Changes to a minibinder against an antitermination protein

The target was the antitermination protein from Enterobacterales: MHDMYEVLDRWGAWAAADNSGVDWQPIAAGFKGLLPHGKKIRLQCDDDEGIMIDGCVARLYKYKPDEYELIIAHFVIGISLRSIAKRRRCSDGTIRKQLQTALGFINGVMYMLK

The starting binder was: SPLLEIYKKQYAEDLAEAAEVKKDVDYVTGIVQELERQYEEAKKAGDKKRAEELKKKTEEWEAKLRVVALFELNLLLEARWLLHQIRKLEQ

Predicted structure:
């Protein structure tokens, strides 16, 4: 699970990159007021890994749309877990548990696709 | 091959649906932008009650924007994965 957080952090940086082909502006607009101050430079995964993780994340949407939103908001947009918890009016612990569940799902899908 | 044709059909369907959802994304984005403009006007006019009502409406529409924008994104992520699979099968 520790490794999965770093995997998604690299994927998030890759997904947010200007050459990803996805317009993130509407998603960021939906989180107005929660957006981070500046950009951090993050290590990116390569294209093959990024596309594979895209497929895994897309599958999460159909199963757990709230966890999908959490993954996008935190790893791609860069919103803190605390900020997400406040907007959802739940505890930090609830969000961290949802994150661990989402990471486990993605890890399981990645394992099955290997 | 049957798998290649399934992926091509799914890819085309995802792109077509994403194009339709984009219209909804643009529409909701416009509503959020208009509400934000009205909110700033109410603030400048000192109309605190109207400003509070507009802030709540804006938050409601921002939630709708998240839903529709994340749906469009999911279709695009799936489409990108499918395109990769199609290219692999055609090699």
């Amino acid at each position: 699970m520790h490794d999965m957080y770093e995997v998604l952090d690299r994927w998030g940086a890759w997904a947010a990159a200007d050459n990803s082909g996805v317009d993130w502006q509407p998603i960021a607009a939906g989180f107005k007021g929660l957006l981070p101050h500046g950009k951090k430079i993050r290590l990116q995964c390569d294209d093959d890994e990024g596309i594979m993780i895209d497929g895994c994340v897309a599958r999460l949407y159909k199963y757990k749309p709230d966890e999908y939103e959490l993954i996008i908001a935190h790893f791609v947009i860069g919103i803190s877990l605390r900020s997400i918890a406040k907007r959802r009016r739940c505890s930090d612990g609830t969000i961290r548990k949802q994150l661990q569940t989402a990471l486990g799902f993605i890890n399981g899908v990645m394992y099955m696709l290997k | 091959s049957p798998l290649l044709e399934i992926y091509k059909k799914q890819y085309a369907e995802d792109l077509a649906e994403a194009a339709e959802v984009k219209k909804d994304v643009d529409y909701v984005t416009g509503i959020v932008q208009e509400l934000e403009r009205q909110y700033e006007e109410a603030k400048k006019a000192g109309d605190k009650k109207r400003a509070e009502e507009l802030k709540k409406k804006t938050e409601e529409w921002e939630a709708k924007l998240r839903v529709v924008a994340l749906f469009e994104l999911n279709l695009l992520l799936e489409a990108r994965w499918l395109l990769h699979q199609i290219r692999k099968l055609e090699q």

All structures and outcomes here were computed from models of the binding interface, not measured.

1. The first variant was L65Y/H84N. In the binder's second helix, L65 lay against target A29 and G30, and H84 against target I51. The pair was predicted to bind far worse than the start, which remained the working design. No reliable placement on the target emerged, so contacts could not show which change was responsible.

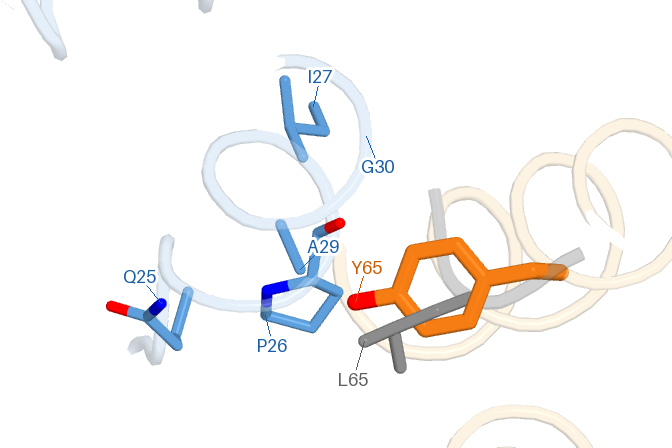
L65Y beside target Q25, P26, I27, A29 and G30, with the old side chain gray, the new one orange and target residues blue. Throughout, dashed lines are the polar contacts of just the one model drawn; the discussion ignores those that don't recur across predictions.

2. L73W/N74L altered the middle of that helix. L73 sat among the hydrophobic target residues V22, W24, I27 and I72, while N74 touched target A58 and Y61 and hydrogen-bonded through its backbone to Y68. The calculation strongly disfavored this variant and left its binding position uncertain. Either replacement may have been too bulky for the space.

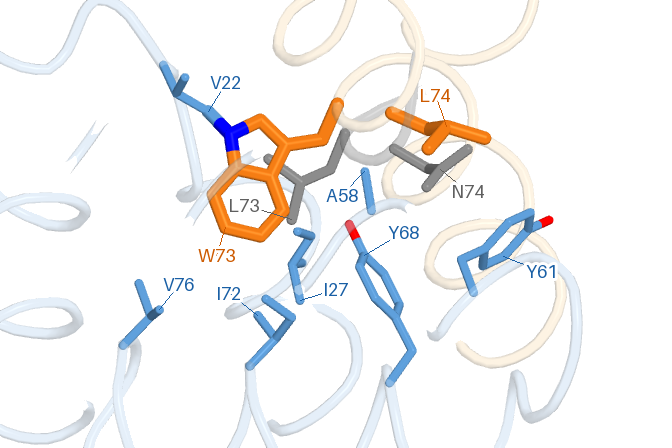
L73W/N74L among target V22, I27, A58, Y61, Y68 and I72.

3. L73M changed only the leucine in that hydrophobic cluster. Predicted binding was about the same, and leucine was kept. Methionine still met target V22, W24 and I27, though not I72, suggesting that a flexible nonpolar side chain of similar size could do much the same job.

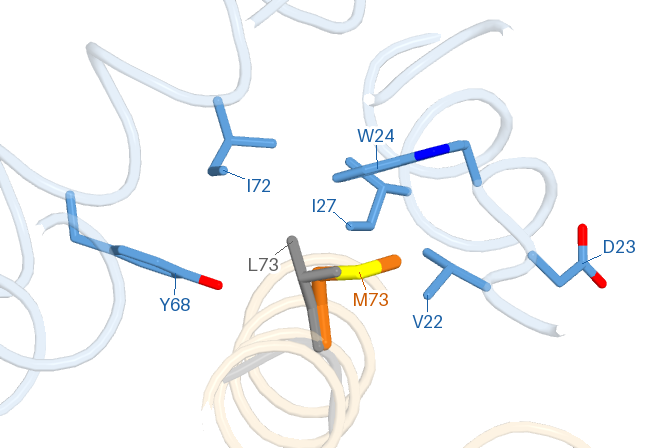
L73M with target V22, W24, I27, Y68 and I72.

4. F71L/N74T replaced two binder residues that both leaned on target Y61. This variant was expected to be a weaker binder and was dropped. Both new residues still touched Y61, and T74 added a hydrogen bond to target Y68, but binder L70 lost its backbone hydrogen bond to that tyrosine. The exchange may have been a poor one, although neither change was isolated.

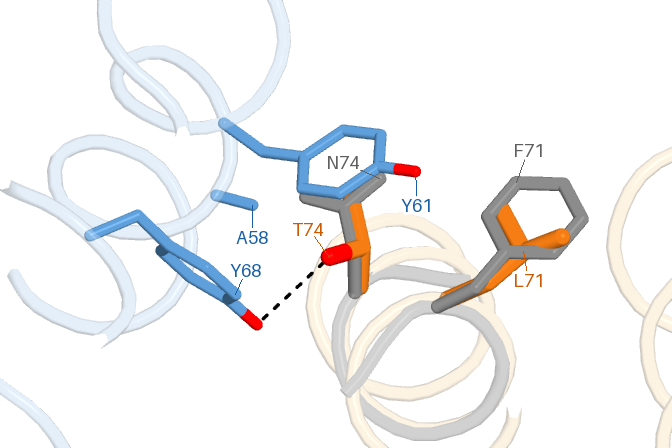
F71L/N74T next to target A58, Y61 and Y68.

5. Next came R66Y/W81S. R66 formed a salt bridge with target E69, rested on G30 and F31, and hydrogen-bonded to the G30 backbone, while W81 covered target I51 and G55. The changes were predicted to impair binding severely, and the complex could not be modelled with confidence. Losing the charge pair, the broad indole surface or both could account for this.

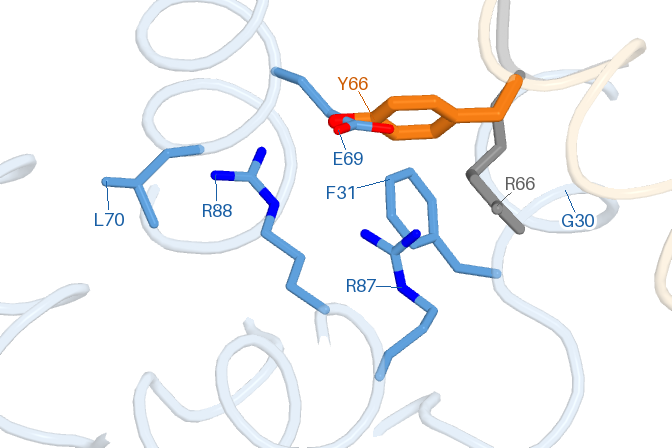
R66Y, overlaid on the working design's pose, near target G30, F31, E69 and R87.

6. F71I replaced the ring that lay against target Y61 with a branched aliphatic side chain. It was predicted to bind worse, so the start was again retained. Isoleucine only grazed Y61, probably because its shorter side chain lacked the reach.

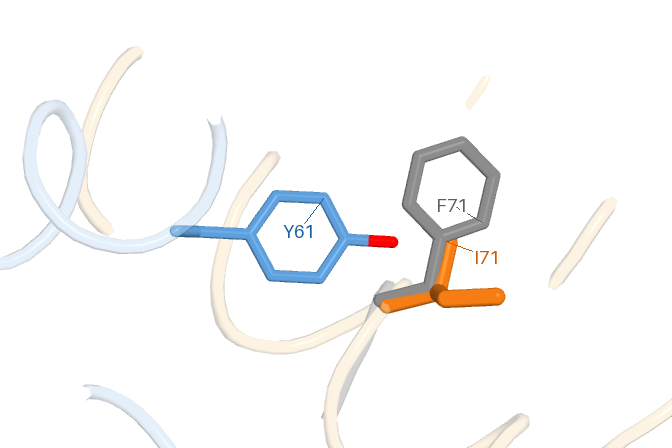
F71I beside target Y61.

7. T29Y changed a residue in the binder's first helix that had no consistent contact with the target. It was predicted to improve binding and entered the working design. Tyrosine lay against target Q25, P26 and A29, although binder A69 lost contact with P26. The larger side chain likely bridged a gap, and aromatic rings often pack well against proline.

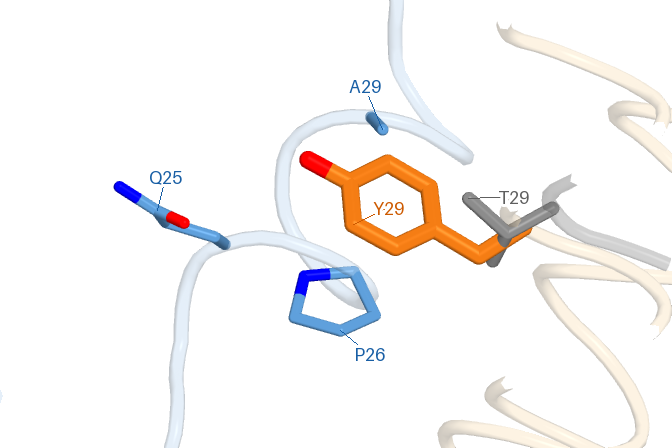
T29Y with target Q25, P26 and A29.

8. In E36K/L65F, the original glutamate formed a salt bridge with target K32, and the leucine touched target P26, A29 and G30. The result was a large predicted loss. F65 kept the same neighbors, but K36 no longer met K32, and binder Y29, L73 and N74 lost contact with target P26, V22 and A58, respectively. Charge reversal beside a lysine was a plausible cause, though the bulkier ring may also have shifted the fit.

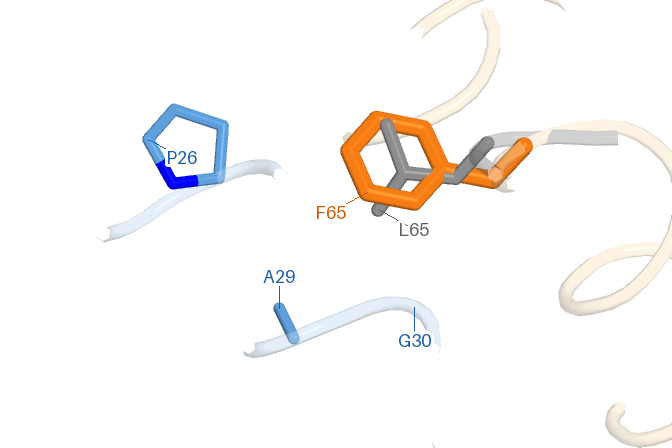
L65F beside target P26, A29 and G30.

9. E62R/F71K replaced a glutamate that only brushed target A29, G30 and K32, along with the phenylalanine on target Y61. The calculation favored the pair, and both were carried forward with T29Y. R62 settled against target G30 and K32 despite the like charge, K71 kept contact with Y61, and binder N74 gained packing against target Y68. Long side chains may have helped through their hydrocarbon portions, but the credit could not be divided.

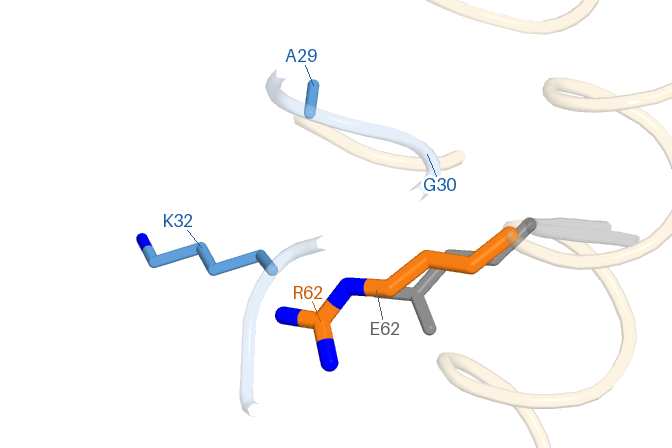
E62R near target A29, G30 and K32.

10. E78R reversed the charge of a residue salt-bridged to target K62. Predicted binding was essentially unchanged, and glutamate stayed. Arginine lost the bridge and made only glancing contact with target A58, which suggested that this charge pair contributed little.

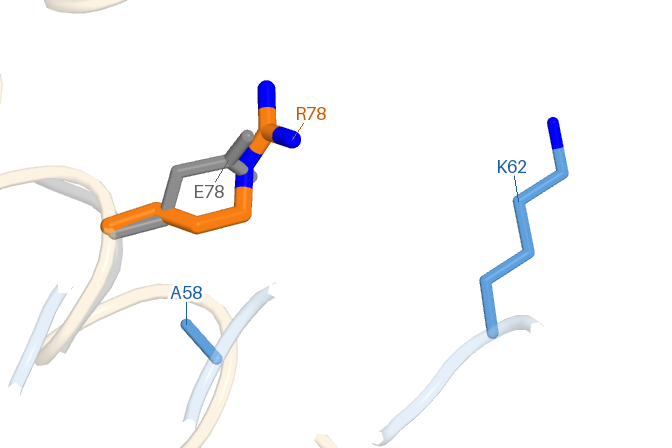
E78R with target A58 and K62.

11. R66Q removed a positive charge that paired with target E69 but also sat near target R87. The variant was expected to be a weaker binder and was not kept. Glutamine preserved the packing on target G30 and F31 and hydrogen-bonded to both E69 and R87. These neutral bonds apparently did not make up for the salt bridge and the bond to the G30 backbone.

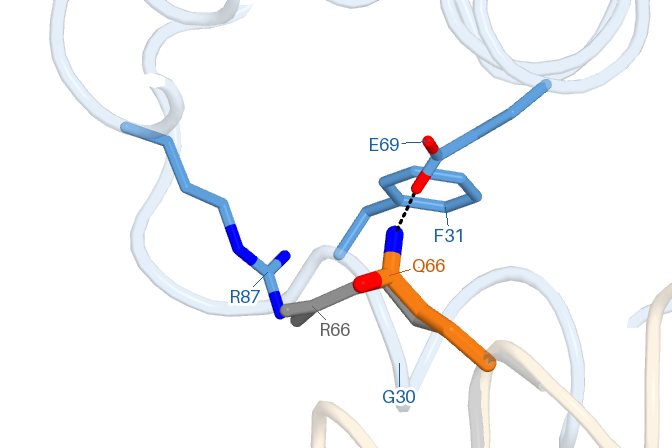
R66Q among target G30, F31, E69 and R87.

12. N74A trimmed a residue that by now touched target A58, Y61 and Y68 and hydrogen-bonded to the A58 backbone. It gave a predicted gain and joined the working design. Alanine gave up A58 but kept both tyrosine contacts and its own backbone bond to Y68. A methyl group probably fitted this tight site without the cost of burying an amide, consistent with the losses in variants carrying leucine or threonine here.

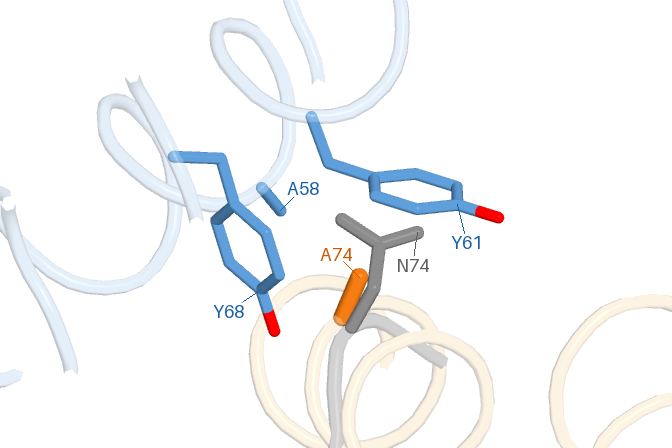
N74A beside target A58, Y61 and Y68.

13. L77T/R80D altered the later part of the second helix. L77 lay on target D54 and V57, while R80 formed a salt bridge with D54 and hydrogen-bonded to the backbone of target S20. The variant was predicted to bind far worse. The binder took up a different position, with both new residues against target R87. Less hydrophobic surface and a negative charge facing D54 may together have undermined the original arrangement.

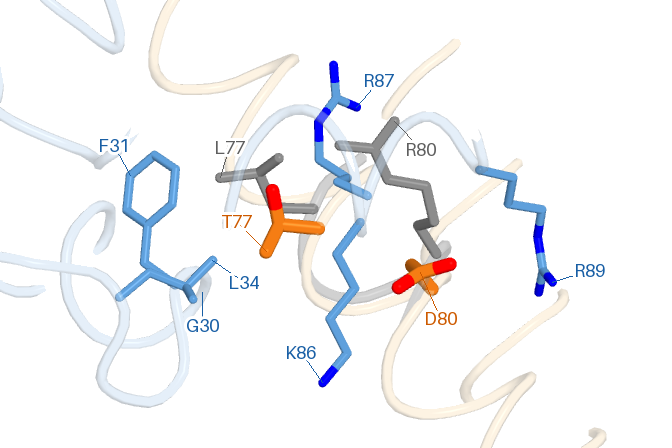
L77T/R80D, with the old binder overlaid on the variant's pose, near target F31, L34, K86, R87 and R89.

14. L65K/E78P replaced the leucine on target P26, A29 and G30 and the glutamate paired with target K62. It was heavily disfavored by the calculation, which found no dependable pose. Since E78R had shed the same salt bridge harmlessly, likelier causes were proline disrupting the helix or lysine bringing charge to a nonpolar contact.

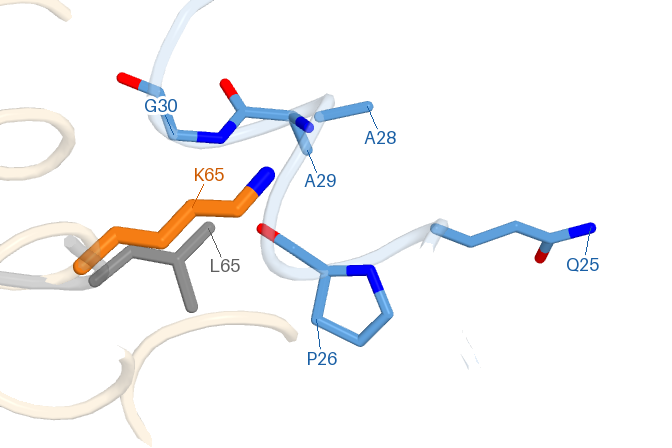
L65K, overlaid on the working design's pose, near target Q25, P26, A29 and G30.

15. R66E/R80D reversed the arginines that paired with target E69 and D54. This was predicted to impair binding, and both arginines were retained. E66 found a salt bridge with target R87 and D80 touched target I51, but each now lay near an acidic former partner, and binder W81 lost contact with target I51 and R59. Repulsion at either site probably outweighed the new interactions.

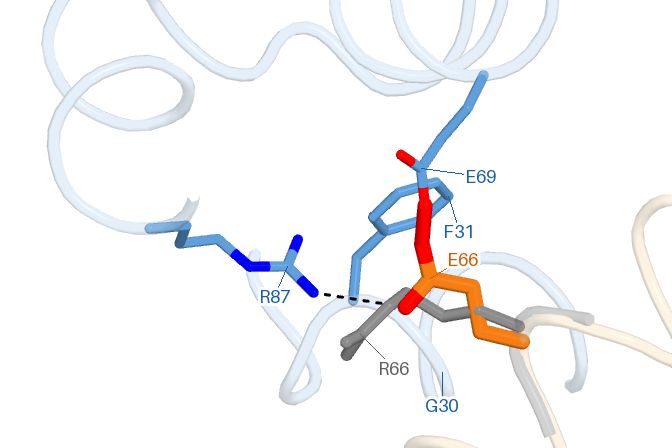
R66E with target G30, F31, E69 and R87.

16. L77M/R80K made conservative changes to the leucine and arginine that both met target D54. The calculation rated it about level with the working design, which stayed as it was. M77 kept target D54 and V57 and reached W11, while K80 lost target S20 but paired with D18 and D54 and touched I51. Preserving nonpolar bulk and positive charge seemed sufficient.

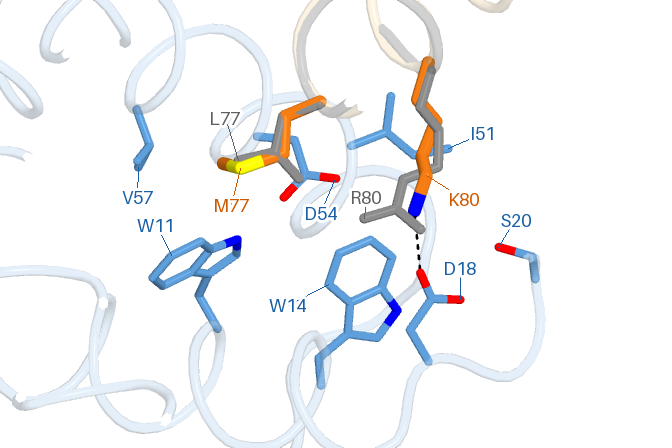
L77M/R80K among target W11, D18, S20, I51, D54 and V57.

17. A12E placed a charge at a first-helix position with no lasting target contact. It was predicted to leave binding about the same and was not adopted. Glutamate found no partner either, presumably because it lay too far from the interface.

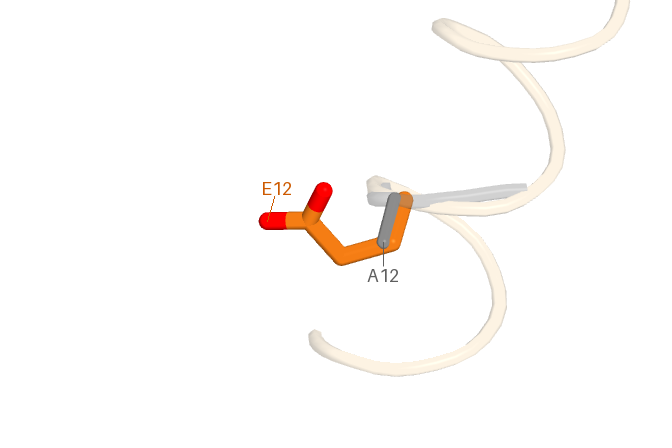
A12E, with no target residue close enough to draw.

18. Y11R/T58I changed a residue in each of the first two helices, neither in regular contact with the target. The predicted effect was neutral, and the working design stood. The new side chains also stayed clear of the target, which likely explained the result.

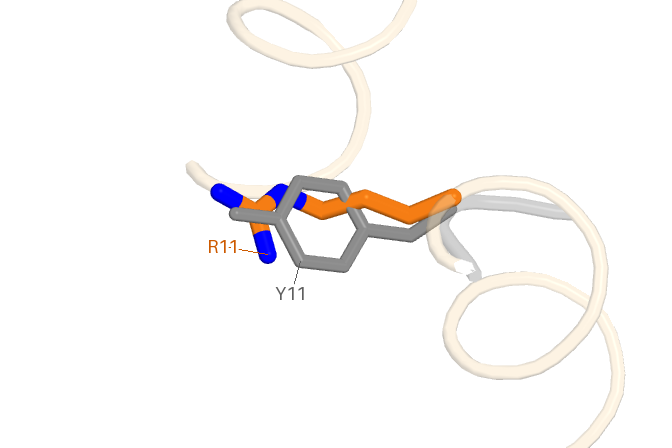
Y11R, with no target residue near enough to show.

The best design overall came from variant 12, carried T29Y/E62R/F71K/N74A, and was predicted to bind far better than the start, with a confidently modelled interface: SPLLEIYKKQYAEDLAEAAEVKKDVDYVYGIVQELERQYEEAKKAGDKKRAEELKKKTEEWRAKLRVVALKELALLLEARWLLHQIRKLEQ

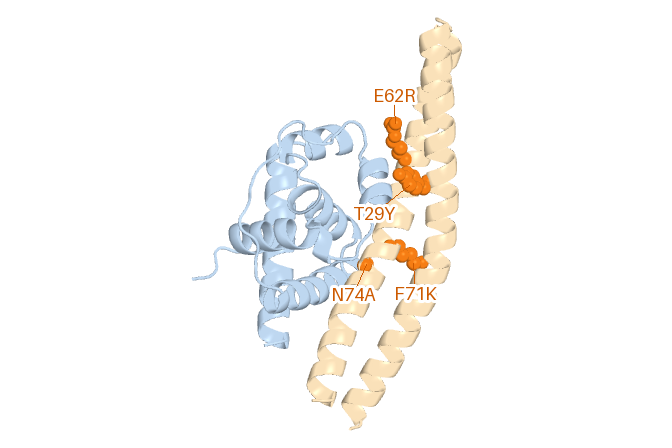
The final complex, with the target pale blue, the binder pale orange and side chains that differ from the start as orange spheres.

Against this target, the predictions favored an interface carried mainly by the binder's second helix. At its center, they favored a medium-sized nonpolar residue at binder position 73 for the target's V22, W24 and I27 cluster, and a small one, alanine, at 74 against target Y61 and Y68. Binder position 71 appeared to need enough reach to meet Y61, though not necessarily a ring. Binder L65, L70, L77 and W81 supplied the surrounding packing, but none was changed alone. Tyrosine at binder position 29 usefully extended the interface over target P26 and A29, and arginine at 62 was favored together with lysine at 71.

Among charges, the predictions favored arginine at binder position 66 facing target E69 and, on the evidence of paired changes, a positive residue at 80 facing target D54 and glutamate at 36 facing target K32. The salt bridge from binder E78 appeared dispensable, and changes away from the interface offered nothing. Disfavored variants included those with acids at binder positions 66 and 80, extra bulk at 73 and 74, an aromatic or charged residue at 65, small polar residues at 77 or 81, or proline within the binding helix, although each of these was seen only alongside another change.